User: The target is uL18, a protein of the large bacterial ribosomal subunit, and the binder is a nanobody.

Target sequence: MKNKKLLKKELRKKRIRSKIQGSDKKPRLSVYRSSKHIYAQVINDSKSETLVSVNDREVKDEKKRSKMEIALESGKIIAQKAIKQKIHEVVFDRNGNKYHGRVKALAEGAREGGLKF

Starting nanobody: QVQLQESGGGLVQAGGSLRLSCATSTHLSSIQQMAWFRQAPGKEREFVAVLFILIGDTDYANSVKNRFTISRDNAKNTVYLQMNSLKPEDTAVYYCAAAKTSSGDYSPDEFDNWGQGTQVTVSS

The predicted pose of the binder on its target:
């Protein structure tokens, strides 16, 4: 038992010390970045429910765009989706990434789109 | 600054249809929301329809749902209001408006740029 009981306690501690959490009133805007792609979700952590999301493939490819421009546009898109659902304020979660580059561009796009954080 | 020019207004009999156009001076992709408002004599401007440009979603005032459709043509930088089953109560000056920031509050104060309006008159 000792190892199993200790593991449960450690998992519980990790959950308590977990990342920024959102709520019904102020959902969490969570950003995931890979070398080639950027994704974002607006999450109600109280219900474990994704309210809206954006994939960078949703950015229409009418002309060549840099990864930074795609991130900016992705931010504007998820902001519009959120605001259509009457979500105006969020808590930003960069998932350990620096607030820089594409993560920053997505956040700036979301602010331009009308989200407050 | 975005410039907006409405056209397509006129006189129509009740039950008829009109399509309004709003040409913009810039690509629609630089605009977050386009909307139509209307103002009857002696009344304040009231919301009619909105288009969320990037996601393509729309919303409508209850009084025009299922009769009016907002749409766009990106190649022409133009937004439309198709008005069907028109009623005398739809008589108003119709304005298009643009916002650079999205809002779920469709009040006139949330829109940055306005056209000069086009008169729609629906006779009984």
């Amino acid at each position: 038992m000792k190892n199993k009981k200790l593991l449960k306690k450690e998992l519980r501690k990790k959950r308590i010390r977990s990342k920024i959490q959102g709520s019904d009133k102020k959902p969490r805007l969570s950003v995931y970045r890979s070398s080639k792609h950027i994704y974002a979700q607006v999450i109600n952590d109280s219900k474990s429910e994704t309210l809206v999301s954006v994939n960078d493939r949703e950015v229409k490819d009418e002309k060549k765009r840099s990864k930074m421009e795609i991130a900016l546009e992705s931010g504007k898109i998820i902001a519009q989706k959120a605001i259509k659902q009457k979500i105006h304020e969020v808590v930003f979660d960069r998932n350990g990434n620096k607030y820089h580059g594409r993560v920053k561009a997505l956040a700036e796009g979301a602010r331009e789109g009308g989200l407050k954080f | 600054q975005v410039q907006l020019q409405e056209s397509g207004g006129g006189l129509v009999q009740a039950g008829g249809s009109l399509r309004l156009s709003c040409a913009t001076s810039t690509h629609l992709s630089s605009i977050q929301q386009m909307a139509w408002f209307r103002q009857a004599p002696g009344k304040e401007r009231e919301f009619v329809a909105v288009l969320f440009i990037l996601i393509g979603d729309t919303d409508y005032a209850n009084s025009v749902k299922n009769r009016f459709t907002i749409s766009r043509d990106n190649a022409k930088n133009t937004v439309y209001l198709q008005m069907n089953s028109l009623k005398p109560e739809d008589t108003a000056v119709y304005y298009c408006a643009a916002a650079k920031t999205s809002s779920g509050d469709y009040s006139p104060d949330e829109f940055d740029n306005w056209g000069q309006g086009t008169q729609v008159t629906v006779s009984s």

What is the site like?

Advisor: It is a lysine-rich, mostly helical surface, including target residues from Glu73 to Lys84 and Arg111 to Gly113, with loop residues such as Lys86 and His88 alongside. Both chains are numbered sequentially, without an antibody numbering scheme. All structures and outcomes here are computed, and none has been measured. The starting design has no reliable pose on the target.

User: Does F52E+Y106I bind more tightly or more loosely than the starting design?

Advisor: More loosely, by prediction. It removes aromatic rings from the binder's CDR2 and CDR3. Neither version docks convincingly, so contacts cannot explain the drop.

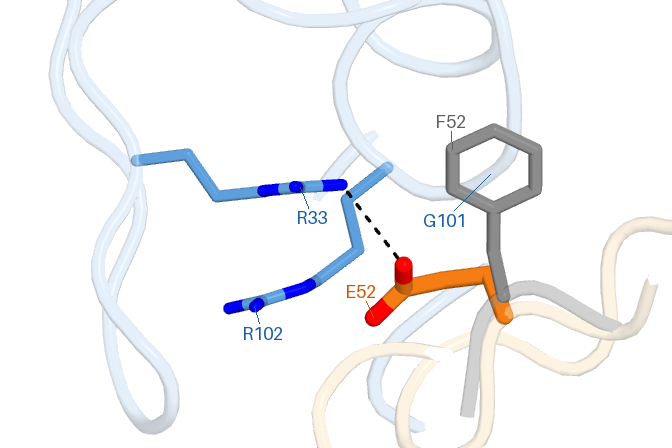
F52E near target Arg33, Gly101 and Arg102, with the old binder laid onto the new pose, the old side chain gray, the new one orange and target residues blue. Here and below, any dashes link polar atoms that lie close in one sampled model; the description keeps to bonds found in a majority of the models.

User: S102A: gain, loss or wash?

Advisor: A predicted wash, so it is not kept. The binder's new Ala102, in CDR3, rests against target Ile83. A methyl group suits that hydrophobic neighbor, but brings no clear benefit here.

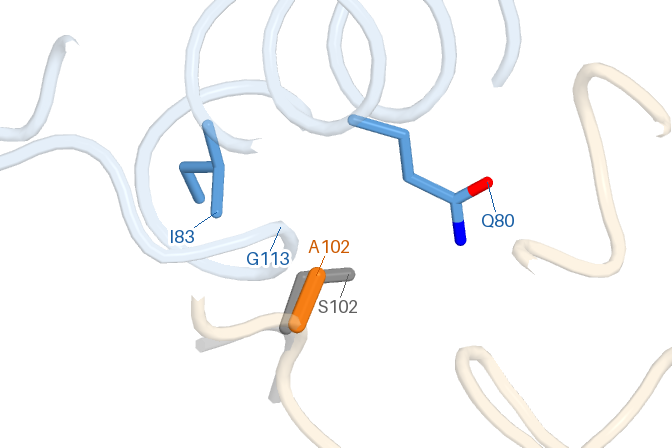
S102A with target Gln80, Ile83 and Gly113.

User: What should Q32N+F52Y do to target engagement?

Advisor: Probably weaken it. One substitution shortens a CDR1 amide and the other adds a hydroxyl to a CDR2 ring. The pose stays uncertain, and neither can be singled out.

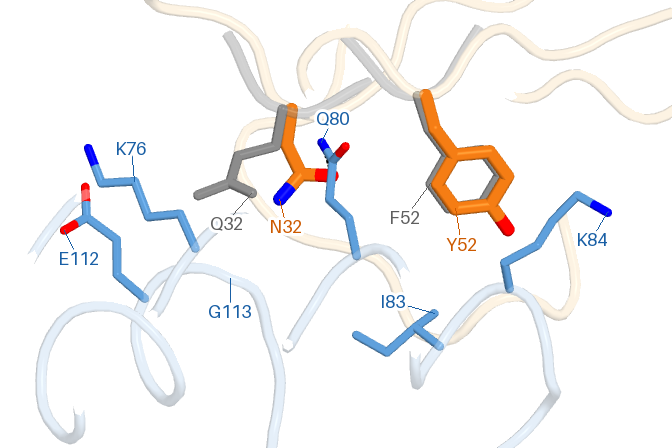
Q32N+F52Y with target Lys76, Gln80, Ile83 and Lys84.

User: Is binding tighter or looser with L54R?

Advisor: Looser, in the model. A hydrophobic CDR2 residue becomes positively charged, which may suit a lysine-rich surface poorly, though there is no dependable pose to support that.

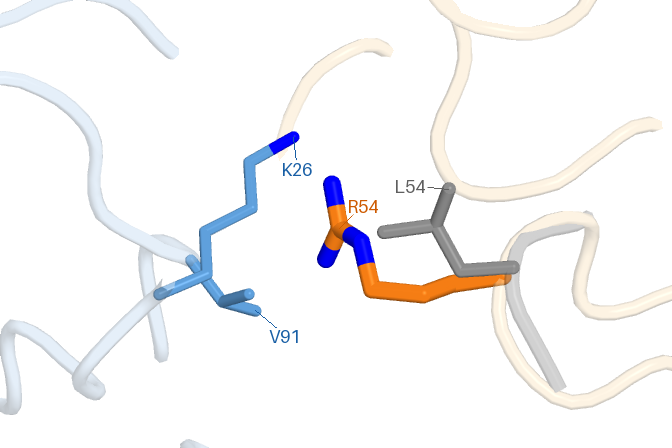
L54R near target Lys26 and Val91, with the old binder laid onto the new pose.

User: Is D59E a gain, a loss or a wash?

Advisor: A predicted loss. This CDR2 side chain keeps its negative charge and grows by one carbon. With the docking unresolved, the reason is unclear.

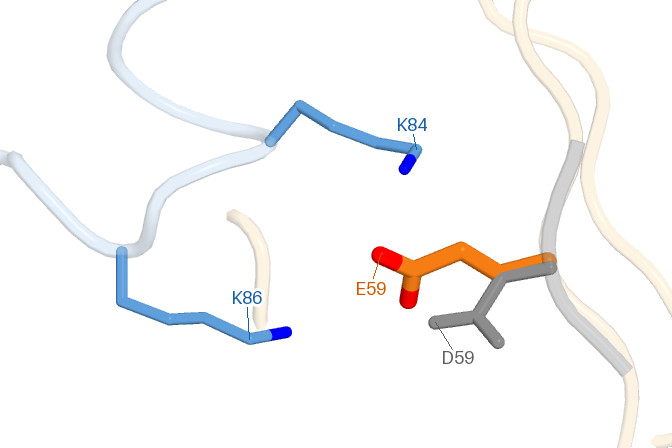
D59E with target Lys84 and Lys86.

User: Predict the consequence of S102L.

Advisor: Probably weaker engagement, again without a settled pose. Since alanine is tolerated at this CDR3 position, leucine may simply be too bulky.

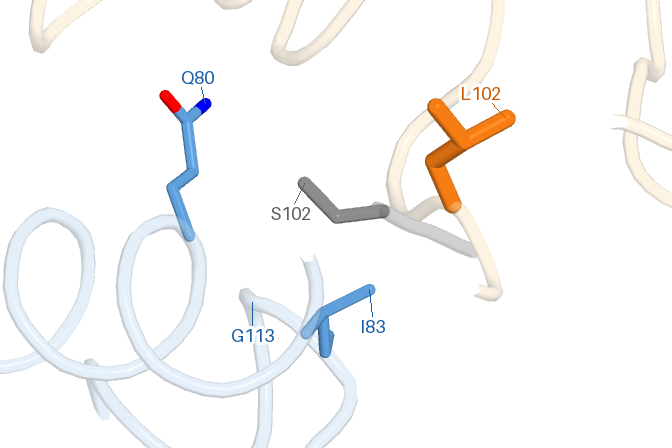
S102L with target Gln80, Ile83 and Gly113.

User: Does G104S tighten or loosen binding?

Advisor: It is predicted to tighten it, and this candidate becomes the best design so far. A defined pose appears, in which the binder's Ser104 lies against target Ile83, hydrogen-bonds to His88 and makes a backbone hydrogen bond to Lys86. Serine supplies a hydroxyl that glycine lacks, and may also make CDR3 less flexible.

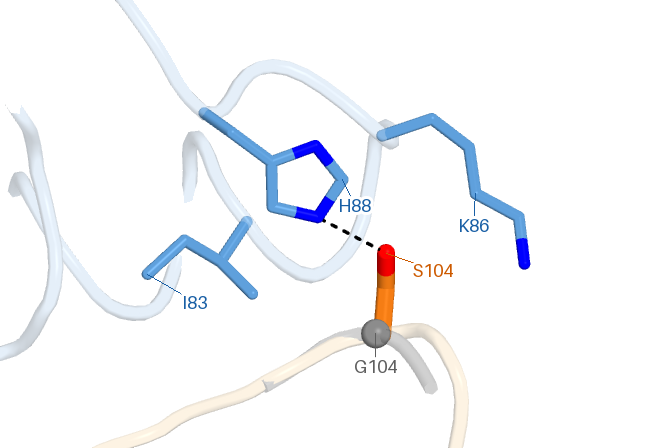
G104S with target Ile83, Lys86 and His88.

User: Building on that, T58I+S104A: gain, loss or wash?

Advisor: A large predicted loss, and the pose is no longer reliable. The binder's Thr58, in CDR2, only grazes target Lys84, whereas Ser104 holds three target residues. Losing the hydroxyl that bonds to His88 is a plausible cause, but T58I may contribute.

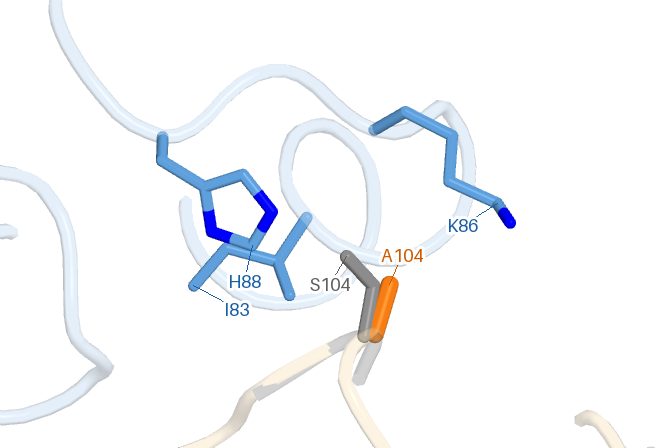
S104A with target Ile83, Lys86 and His88.

User: What do you expect from F52Y+S102A?

Advisor: Probably stronger engagement, and both substitutions join G104S in the best design so far. The binder's Tyr52 packs against target Gln80 and Lys84, as phenylalanine does. Ala102 gives up serine's hydrogen bond to target Gln80, but keeps the contact with Ile83 and the backbone-to-backbone hydrogen bond with Gly113.

The contacts do not explain the gain, and neither substitution can take sole credit. Both appear in earlier candidates that bring no improvement, so their value may depend on each other or on Ser104.

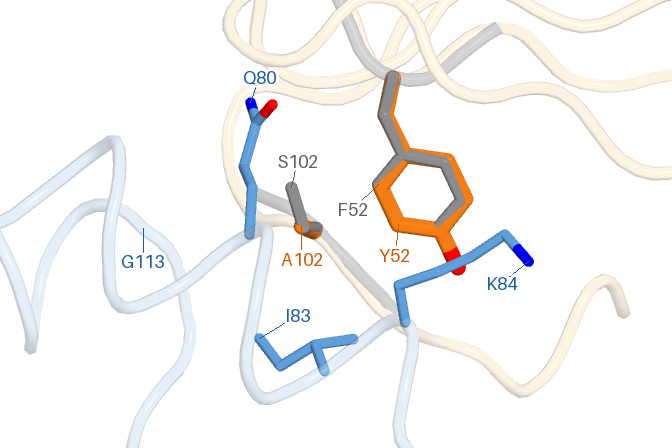
S102A+F52Y with target Gln80, Ile83, Lys84 and Gly113.

User: Is D57Y+S104D tighter or looser than the best design so far?

Advisor: Much looser, by prediction. Binder position 57, in CDR2, still touches target Lys84, and the binder's Ile55 now does too. Asp104 retains a hydrogen bond to target His88 but leaves Ile83. A carboxylate may sit badly beside that isoleucine, and D57Y removes a negative charge beside a lysine, so either could be responsible.

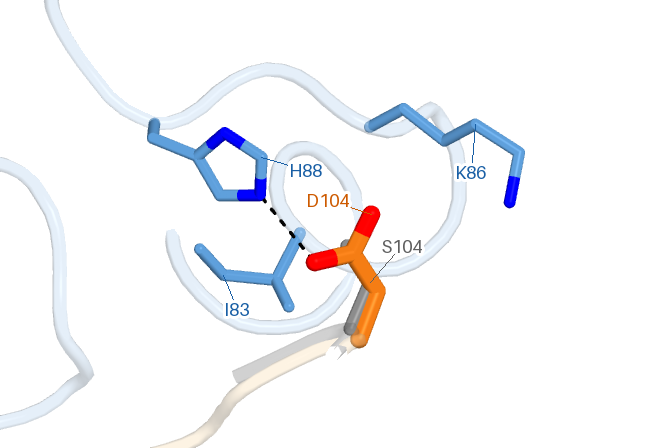
S104D with target Ile83, Lys86 and His88.

User: Gain, loss or wash for I53V+L54F?

Advisor: A computed loss. The binder's Phe54 keeps leucine's contacts with target Glu73, Lys76, Ile77 and Gln80. Val53 gains a backbone hydrogen bond to Gln80, which isoleucine hardly reaches. Binder Ile55 also meets target Ile77, and binder Asp57 forms a salt bridge with Lys84. These extra contacts do not account for a loss; perhaps the reshaped CDR2 fits the helix less well.

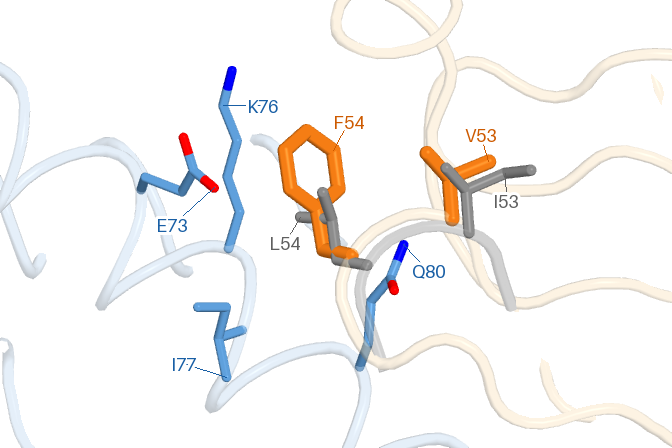
L54F+I53V with target Glu73, Lys76, Ile77 and Gln80.

User: How should I55V affect engagement?

Advisor: It probably weakens it greatly. The binder's Ile55 packs against target Gln80 and Lys81 and makes a backbone hydrogen bond to Gln80. Valine keeps all this and also touches Ile77, so the contacts leave the drop unexplained. Isoleucine's extra carbon may matter for a snug fit.

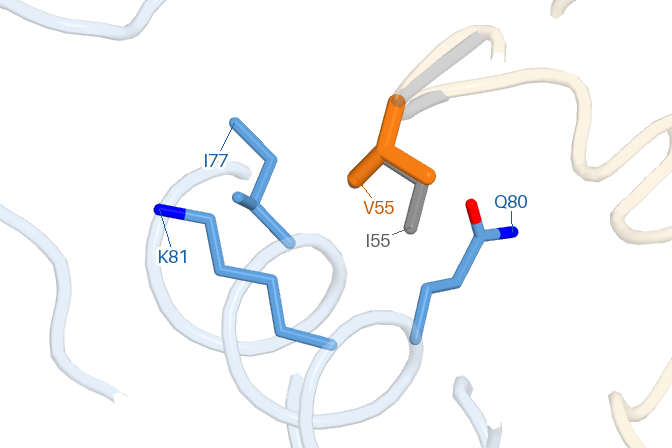
I55V with target Ile77, Gln80 and Lys81, the old binder laid onto the new pose.

User: Does Y52H bind more tightly or more loosely?

Advisor: Far more loosely in the prediction, with no trustworthy pose. The binder's Tyr52 lies against target Gln80 and Lys84, as phenylalanine also can. Histidine's smaller, more polar ring may cover the carbon stretches of those side chains poorly.

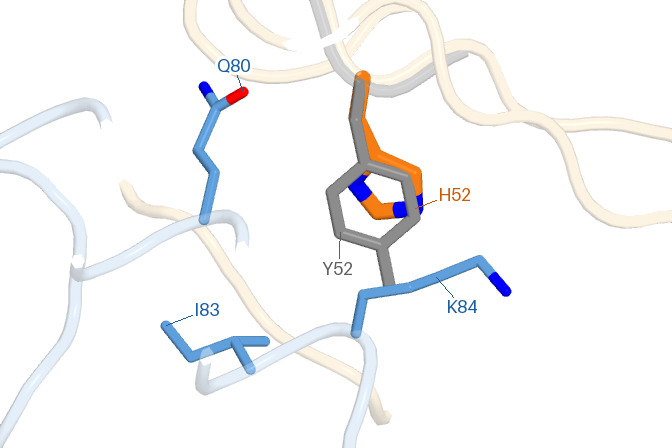
Y52H with target Gln80, Ile83 and Lys84, the variant laid onto the earlier design's pose.

User: Q32D+S104F: gain, loss or wash?

Advisor: A large predicted loss, and the docking becomes uncertain. The binder's Gln32 makes side-chain and backbone hydrogen bonds with target Gln80, while Ser104 sits by Ile83 and bonds to His88. Aspartate is shorter and lacks glutamine's amide donor; phenylalanine is bulky and has no hydroxyl. Either could disrupt the fit.

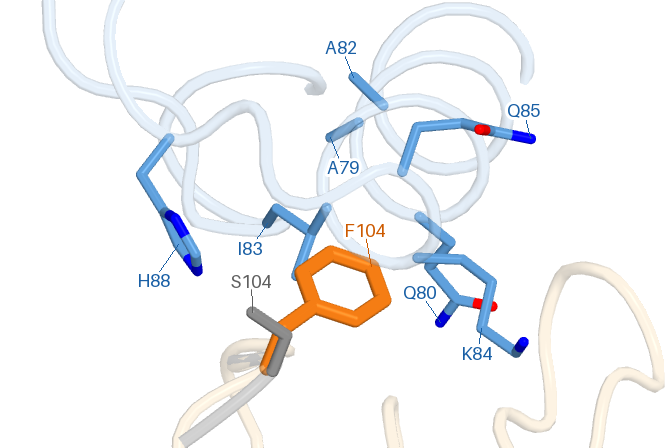
S104F with target Gln80, Ile83, Lys84 and His88, the variant laid onto the earlier design's pose.

User: Predict the effect of S104P.

Advisor: Probably weaker engagement. The binder's Pro104 packs against target Ile83, Lys86 and His88 and makes a backbone hydrogen bond to Lys86, while binder Asp59 gains a salt bridge to that lysine. However, serine's hydrogen bond to His88 is gone. That bond, or serine's freer backbone, seems worth more than the added contacts.

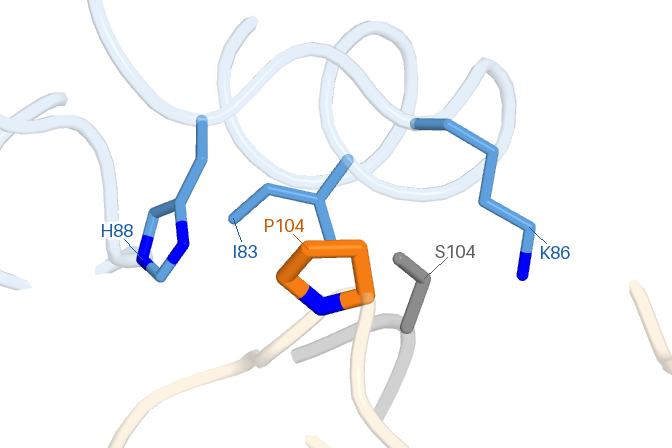
S104P with target Ile83, Lys86 and His88.

User: Is I55F tighter or looser?

Advisor: Much looser, as modelled, with no convincing pose. The ring may be too large for the place the binder's isoleucine occupies against target Gln80 and Lys81. Since valine also fares badly, this position appears sensitive to size and shape in both directions.

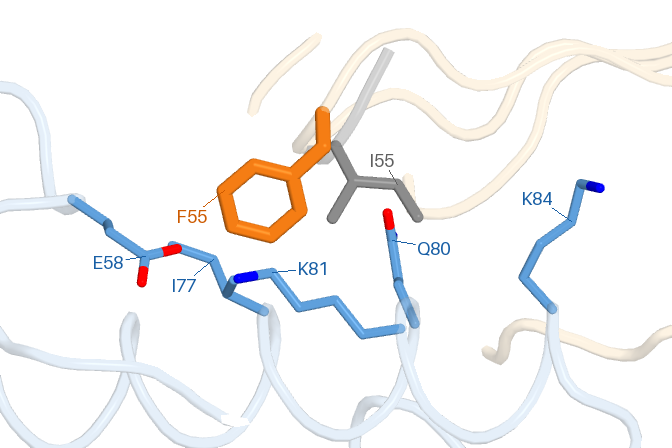
I55F with target Ile77, Gln80, Lys81 and Lys84, the variant laid onto the earlier design's pose.

User: Is S29R+T101R a gain, a loss or a wash?

Advisor: A predicted gain, and both are kept. The binder's Ser29, in CDR1, has no consistent target contact, whereas Arg29 reaches a salt bridge with target Glu73, despite coming near the like-charged Arg65. In CDR3, Thr101 only brushes target Glu112, Gly113 and Gly114, while Arg101 hydrogen-bonds to the backbone of target Arg111. Long side chains seem to reach partners that short ones miss, though their separate contributions are unknown.

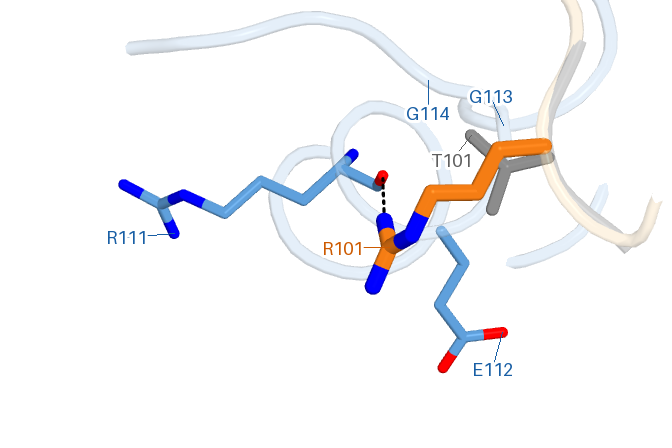
T101R with target Arg111, Glu112, Gly113 and Gly114.

User: Which design comes out best overall?

Advisor: The one carrying S29R+F52Y+T101R+S102A+G104S. It is predicted to bind far better than the start, with a confidently modelled interface.

Its sequence: QVQLQESGGGLVQAGGSLRLSCATSTHLRSIQQMAWFRQAPGKEREFVAVLYILIGDTDYANSVKNRFTISRDNAKNTVYLQMNSLKPEDTAVYYCAAAKRASSDYSPDEFDNWGQGTQVTVSS

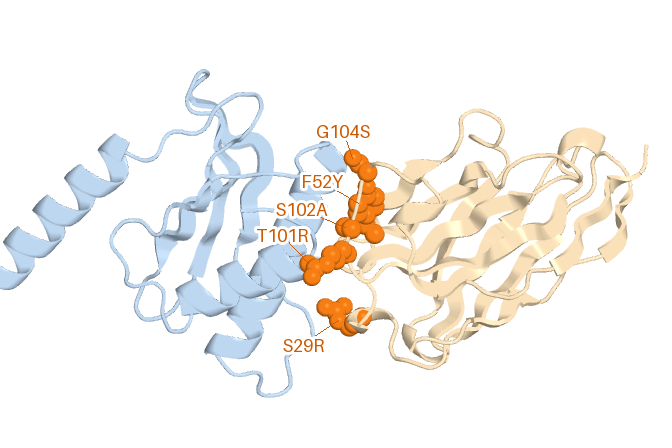
The whole final complex, with the target pale blue, the binder pale orange and side chains that differ from the start as orange spheres.

User: What does this target want from a binder?

Advisor: The predictions favor a close fit around target Gln80, which is contacted by binder Gln32, Tyr52, Leu54 and Ile55. That means a hydrogen-bonding amide at 32, a six-membered aromatic ring at 52, and aliphatic side chains at 54 and 55 lying along the helix by Ile77. Isoleucine at 55 is strongly preferred to valine or phenylalanine.

Beside target Ile83, they favor small CDR3 residues: alanine at binder position 102, whose backbone pairs with Gly113, and serine at 104, whose hydroxyl reaches His88. At the edges, arginines at binder positions 29 and 101 are favored as a pair, meeting target Glu73 and the backbone of Arg111.

They disfavor histidine at binder position 52, arginine at 54, glutamate at 59, leucine at 102 and proline at 104, although the evidence at 54, 59 and 102 comes from uncertain poses. Alanine, aspartate and phenylalanine at 104 also fare poorly, each alongside another substitution. Extra contacts alone are a poor guide, since several candidates gain them and are still predicted to bind more weakly.